The target is an aldehyde-activating protein from Bdellovibrio bacteriovorus: MKILKGSCHCKNIEVEVGIETDPANLQPRSCDCDFCVKHHAAYVSDPRGFLKIQYKSESLLGLYKQGTGTADFIFCQNCGILVGVIYKTPATIYGAVHSHILEANFQEEVTVSPKKLDKQAKTQRWEEVWFPDVMLGP

The starting design was this 79-residue minibinder: GLEAVLKSGDFEKLLEYYKELVDRMREIAKRYPEYEKIYARAKRRYAFYYELVGKESKESKEQLIAHIKALDALIKELE

Predicted structure:
């Protein structure tokens, strides 16, 4: 398992990811929805890995819902950097991380269009593709 | 038991119970190597929540409770 690190710009939110796939073989997924286009957001995840998100205080953790409101986008309330996206279930938190905040080089981005999926298909895809182990706390 | 610990809502008691589950999962993984990744995940989660003592949130307590329930159910299936 490889460990990658990253943060928002002001470093008040820090991330650590564990991935089984070599970063050189990971294609970040550039989402074409209106929100993600405005952020130039692309995401990485590994269903065999983990995502740890730590923030210096509760007031720094920004959460934003859009569309169906099923997932939460995470951003820093101080510097405004988009960190990632999470989907909470009773059993676990699934998530993906904004590839541009990680200290790693990835393959060429691939465009994806999750907006074409209904809610059930979106959540099924997240459970198959995203990190199945998200640890979120101060 | 599990119900009593969940009813207490005390983060340190939840964490203590989770530690016991992690230790049980270690022994299972010694006998059944296919569970080594589940043990590694549980151990990593324990270390994360251990560092939150004294600064835990409602959200981090809910995360820990969800992990306790999942790991407890798995261990009961395997024992």
């Amino acid at each position: 398992m490889k460990i990658l690190k990253g943060s928002c710009h002001c470093k008040n939110i820090e991330v650590e990811v564990g991935i089984e796939t070599d970063p050189a073989n990971l294609q970040p997924r550039s989402c074409d929805c209106d929100f993600c286009v405005k952020h130039h957001a692309a995401y990485v995840s590994d269903p065999r890995g983990f995502l740890k998100i730590q923030y210096k205080s509760e007031s720094l953790l920004g959460l934003y819902k859009q569309g169906t409101g099923t997932a939460d986008f995470i951003f820093c309330q101080n510097c405004g950097i988009l960190v990632g996206v999470i989907y909470k279930t009773p059993a676990t938190i699934y998530g993906a991380v904004h590839s541009h905040i990680l200290e790693a080089n990835f393959q060429e981005e691939v465009t994806v269009s999750p907006k074409k999926l209904d809610k059930q298909a979106k959540t099924q895809r997240w459970e198959e593709v995203w990190f199945p182990d998200v640890m979120l706390g101060p | 038991g599990l119900e009593a610990v969940l009813k207490s809502g005390d983060f340190e008691k939840l964490l203590e119970y989770y530690k016991e589950l992690v230790d049980r999962m270690r022994e299972i993984a010694k006998r059944y190597p296919e569970y080594e990744k589940i043990y590694a995940r549980a151990k990593r989660r324990y270390a994360f929540y251990y560092e939150l003592v004294g600064k835990e949130s409602k959200e981090s307590k809910e995360q820990l409770i969800a992990h306790i329930k999942a790991l407890d159910a798995l261990i009961k299936e395997l024992e």

The site centred on the target's C-terminal stretch, D133 to P138, and neighbouring strands. From binder helix 3, R44 and R45 formed salt bridges with target D133, while F48 lay against target K52, Q54, M135 and L136. From helix 4, Q63 hydrogen-bonded to the backbone of target L136. All structures and binding outcomes here were predicted by computation, not measured. Each trial made substitutions in the binder's parent sequence, the best design up to that point.

The first trial, R44→Q/S60→D, ranked far lower than the parent sequence, and no reliable complex was modelled. R44 had rested on target F50 and M135 while pairing with D133, whereas S60 had no steady contact. Glutamine cannot form that salt bridge, a plausible cost, although the new aspartate may also have contributed.

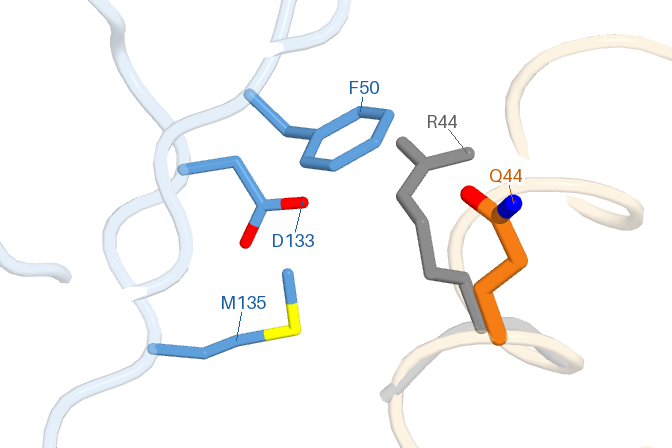
R44→Q overlaid on the parent's pose near target F50, D133 and M135, with the old side chain gray, the new one orange and target residues blue. The close-ups each come from a single predicted structure, whose polar contacts are dashed; the discussion ignores those that don't recur across predictions.

K37→R/A70→V was predicted to stabilize the complex and became the parent sequence. Neither position had touched the target consistently. Now R37 lay against target R48, despite their like charges, and V70 in helix 4 reached target A91. The added packing may explain the gain, but neither substitution was tested alone.

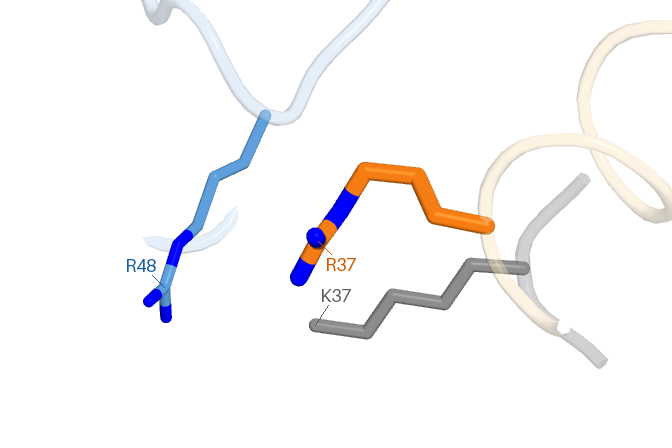
K37→R beside target R48.

Trial 3, E59→H, ranked lower. In helix 4, glutamate's salt bridge with target K88 became a hydrogen bond from histidine. A largely neutral side chain probably made a poorer partner for the lysine in this setting.

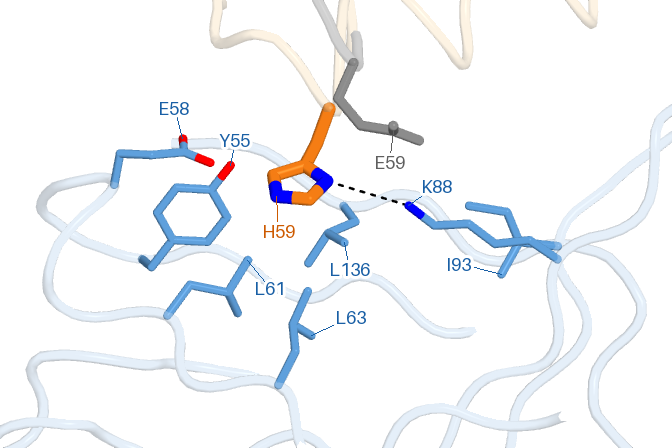
E59→H among target Y55, E58, L61 and K88.

Next, K55→R/E59→H/A66→S was predicted to destabilize the complex. Binder loop residue 55 went from packing on target P138 to hydrogen-bonding with its backbone, and residue 66 still only grazed target P90. H59 bonded to target E58 and K88, and binder F48 gained contact with target G137, but these additions apparently did not repay the lost salt bridge.

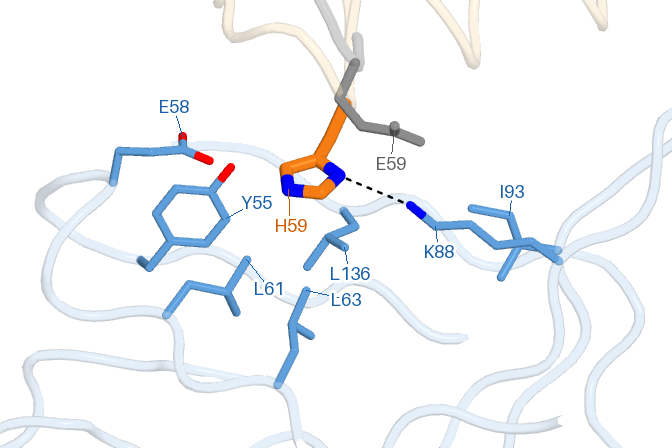
E59→H with target E58, K88 and their neighbours.

Y49→F/L52→Q/E59→H ranked higher, and all three substitutions were carried forward. Residue 49 had no steady contact in either form. Where leucine had simply packed on target P138, Q52 also touched G137 and hydrogen-bonded to the P138 backbone. H59 again bonded to target E58 and K88, but this time binder E62 took over the K88 salt bridge, which may be why histidine was tolerated. Binder S57 also gained a hydrogen bond to target Y55.

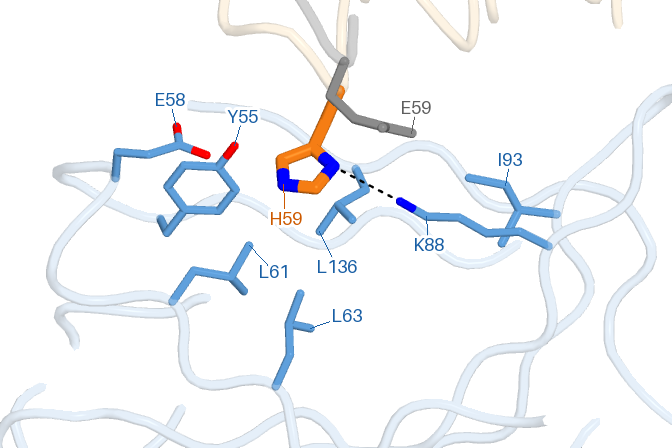
E59→H near target Y55, E58, K88 and L136.

In trial 6, R41→L was predicted to destabilize the complex severely. This helix 3 arginine had only brushed target P47, P132 and D133, and leucine barely reached F50 and D133. However, binder R44 switched its salt bridge from target D133 to E16, and binder S57 and H59 lost their bonds to target Y55 and E58, respectively. R41 may therefore help position the whole interface.

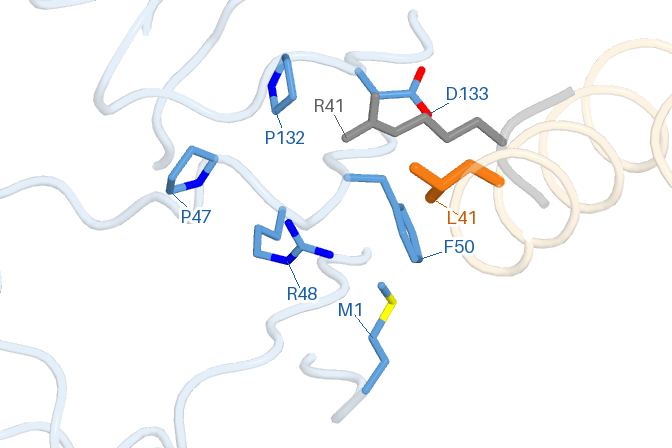
R41→L near target P47, F50, P132 and D133.

F48→V/S60→K/E62→S ranked far lower and yielded no dependable binding pose. Valine offered much less surface than the central phenylalanine, and serine could not keep E62's salt bridge with target K88. Lysine also added bulk where S60 had skirted target L136 to P138. Any of these could have mattered.

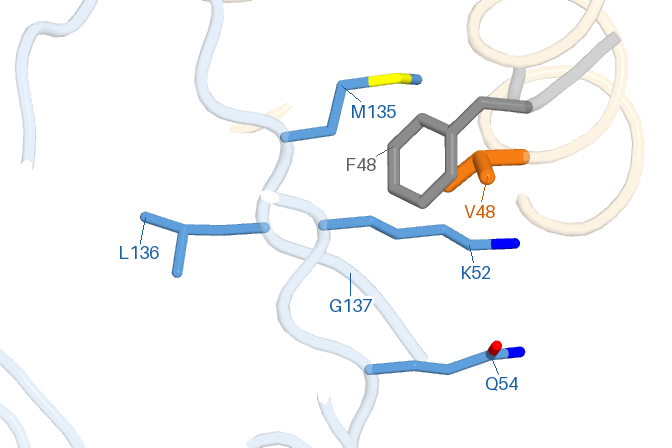
F48→V beside target K52, Q54, M135 and L136.

A large drop in rank came with F48→V/Q63→L/A66→I. V48 kept target K52 and M135 but lost Q54 and L136. L63 packed on target I93 and M135, yet its side chain could not make glutamine's hydrogen bond to the L136 backbone. I66 only skimmed target T89 to T92, and binder Q52 lost its backbone bond. Nonpolar contact seemed a poor replacement for fitted packing and hydrogen bonds.

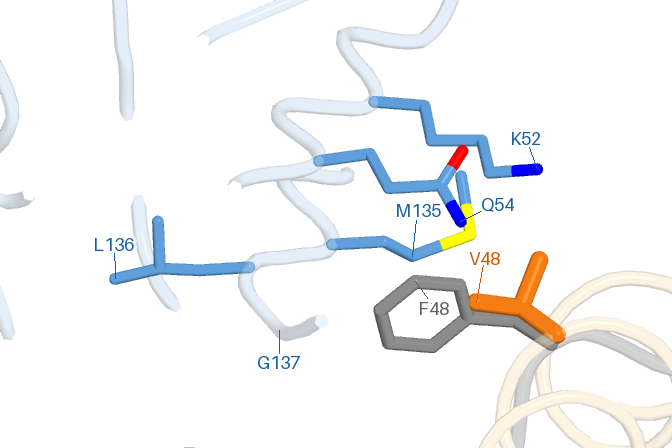
F48→V with target K52, Q54 and M135 to G137.

Trial 9, R37→K/F48→Y/Q52→E, ranked far lower, with no trustworthy pose. Lysine merely restored the starting residue near target R48. Tyrosine added a hydroxyl to the closely packed ring, and glutamate replaced the amide that had bonded to target P138. These two seemed likelier causes, though neither was isolated.

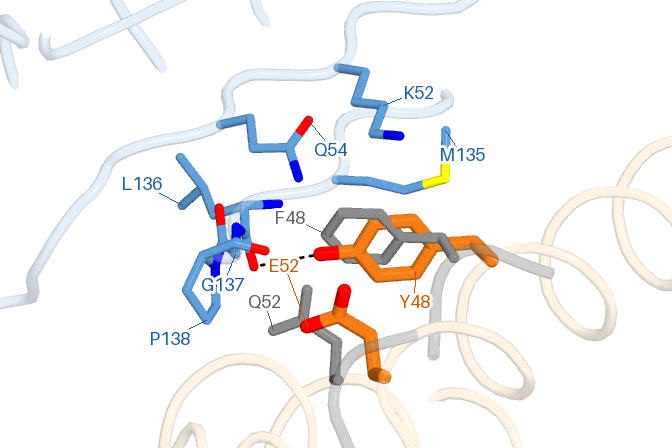
F48→Y and Q52→E near target K52, Q54 and M135 to P138.

K55→R alone left the ranking essentially unchanged, and the parent sequence was kept. Arginine traded lysine's packing on target P138 for a hydrogen bond to its backbone, while binder Q52 lost its own bond there and its packing on G137 and P138. One interaction appeared simply to replace another.

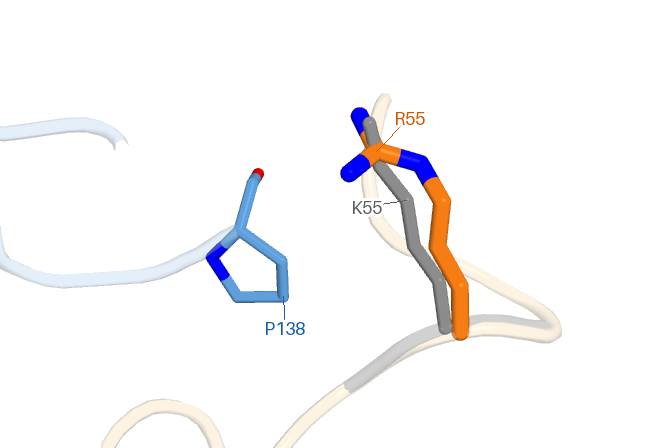
K55→R beside target P138.

With R37→A/R44→Q/F48→Y, the complex was predicted to be greatly destabilized. A37 had no steady contact, and Q44 kept target M135 but lost F50 and the D133 salt bridge. Y48 gained a hydrogen bond to the backbone of target G137 while giving up Q54 and L136. That bond apparently could not offset the losses along helix 3.

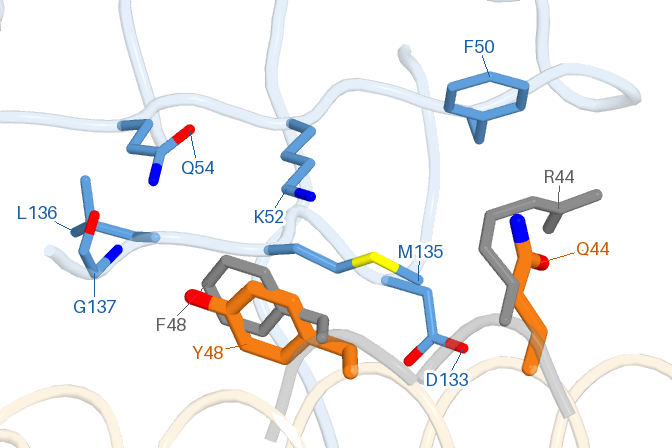
F48→Y and R44→Q among target F50, K52, D133, M135 and G137.

R41→Y/E62→M ranked far lower, and the binder could not be placed with confidence. The substitutions removed a positive charge near target D133 and the acidic partner of target K88. Either loss could have been responsible, although the leucine trial had already shown position 41 to be sensitive.

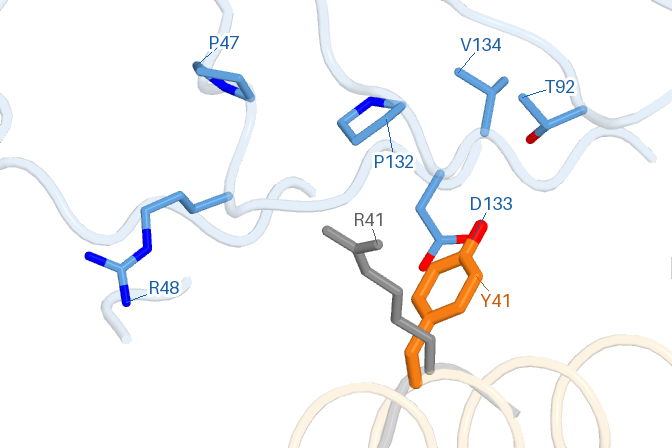
R41→Y overlaid on the parent's pose near target P47, R48, P132 and D133.

In trial 13, V70→I ranked lower. Both side chains packed on target A91, so the contacts did not explain the difference. The extra methylene may have fitted less well.

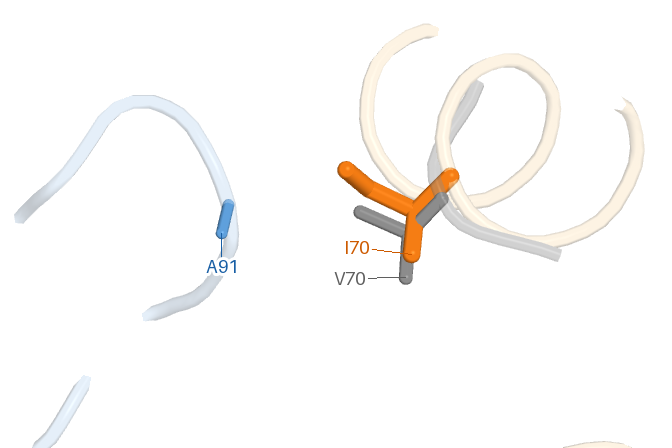
V70→I beside target A91.

Q52→Y/S57→T was predicted to destabilize the complex substantially. Y52 kept the backbone bond to target P138 and added a hydrogen bond to Q54. In the binder's loop, however, T57 lost serine's bond to target Y55 and barely met E58 and P138. Binder K55, H59 and E62 also lost interactions, including the K88 salt bridge, suggesting that the bulkier pair displaced this end of the binder.

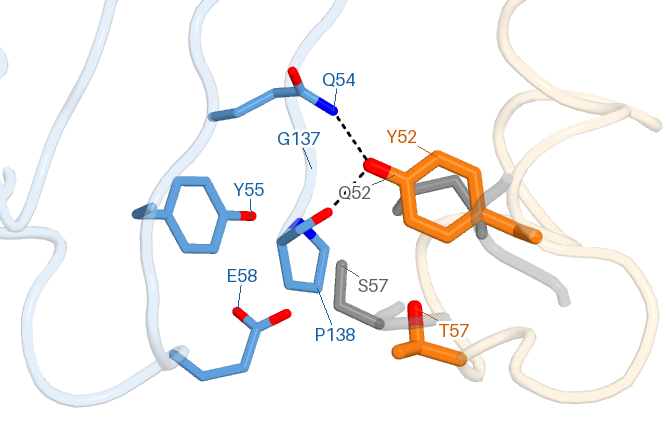
Q52→Y and S57→T near target Q54, Y55, E58 and P138.

For F48→W/Q52→E, the ranking was lower. Tryptophan retained all of phenylalanine's partners and added target G137, but E52 only grazed the target and lost the P138 backbone bond, which binder K55 picked up. Binder S57 shifted from target Y55 to E58. Since P138 ends the sequence shown, its terminal carboxylate may have repelled the glutamate, so tryptophan was not necessarily the cause.

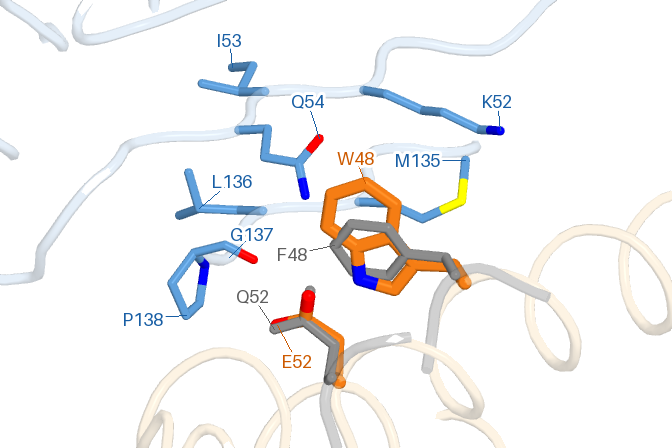
F48→W and Q52→E beside target K52, Q54 and M135 to P138.

S57→D was predicted to stabilize the complex and became the parent sequence. Aspartate kept the hydrogen bond to target Y55 and added packing on Y55, E58 and P138. Although it brought a like charge close to target E58, binder K58 now formed a salt bridge with that glutamate, and binder H59 packed against it instead of hydrogen-bonding. Closer seating of the loop, with lysine balancing the charge, probably explained the gain.

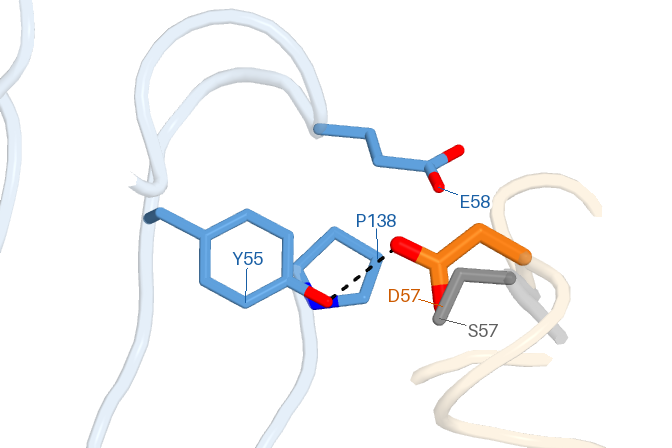
S57→D among target Y55, E58 and P138.

R41→G/R45→M/Q63→E ranked far lower and gave no credible pose. It removed both arginines flanking R44 near target D133, including R45's salt bridge. Glutamate also lacked the amide donor with which Q63 could bond to the backbone of target L136. The individual costs could not be separated.

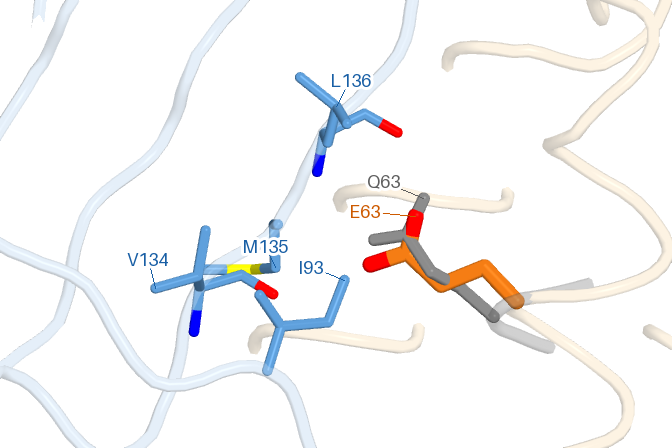
Q63→E overlaid on the parent's pose near target I93, M135 and L136.

The best design carried K37→R/Y49→F/L52→Q/S57→D/E59→H/A70→V. It ranked far higher than the start, with a confidently predicted interface: GLEAVLKSGDFEKLLEYYKELVDRMREIAKRYPEYERIYARAKRRYAFFYEQVGKEDKHSKEQLIAHIKVLDALIKELE

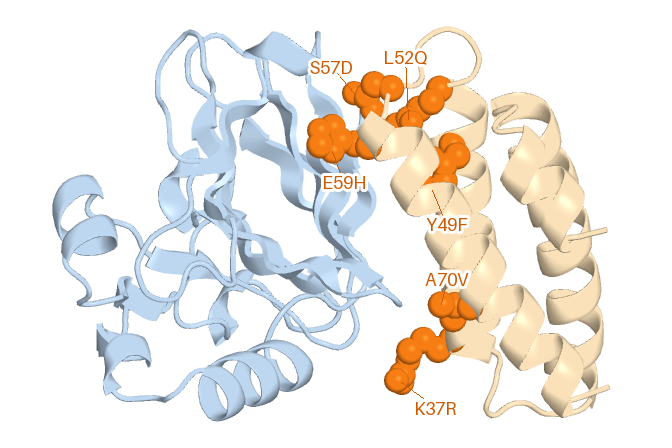
The final complex, with the target pale blue, the binder pale orange and side chains that differ from the start as orange spheres.

For this target, the predictions favor a binder with arginines at 44 and 45 to pair with target D133 and pack on M135, supported by arginine at 41 despite its sparse contacts. They favor phenylalanine at 48 against target Q54 and M135 to G137, and neutral glutamines at 52 and 63 to bond with the target backbone at P138 and L136. Much of this evidence came from combined substitutions, so individual contributions remain uncertain.

At the edges, the predictions favor binder D57 against target Y55, binder K58 against target E58, and an acidic partner for target K88, supplied by binder E62 alongside H59. Binder R37 and V70 add peripheral packing. They argue against stripping positive charge from around target D133, leaving target K88 unpaired, shrinking binder residue 48, enlarging residue 70, or placing glutamate at 52 or 63.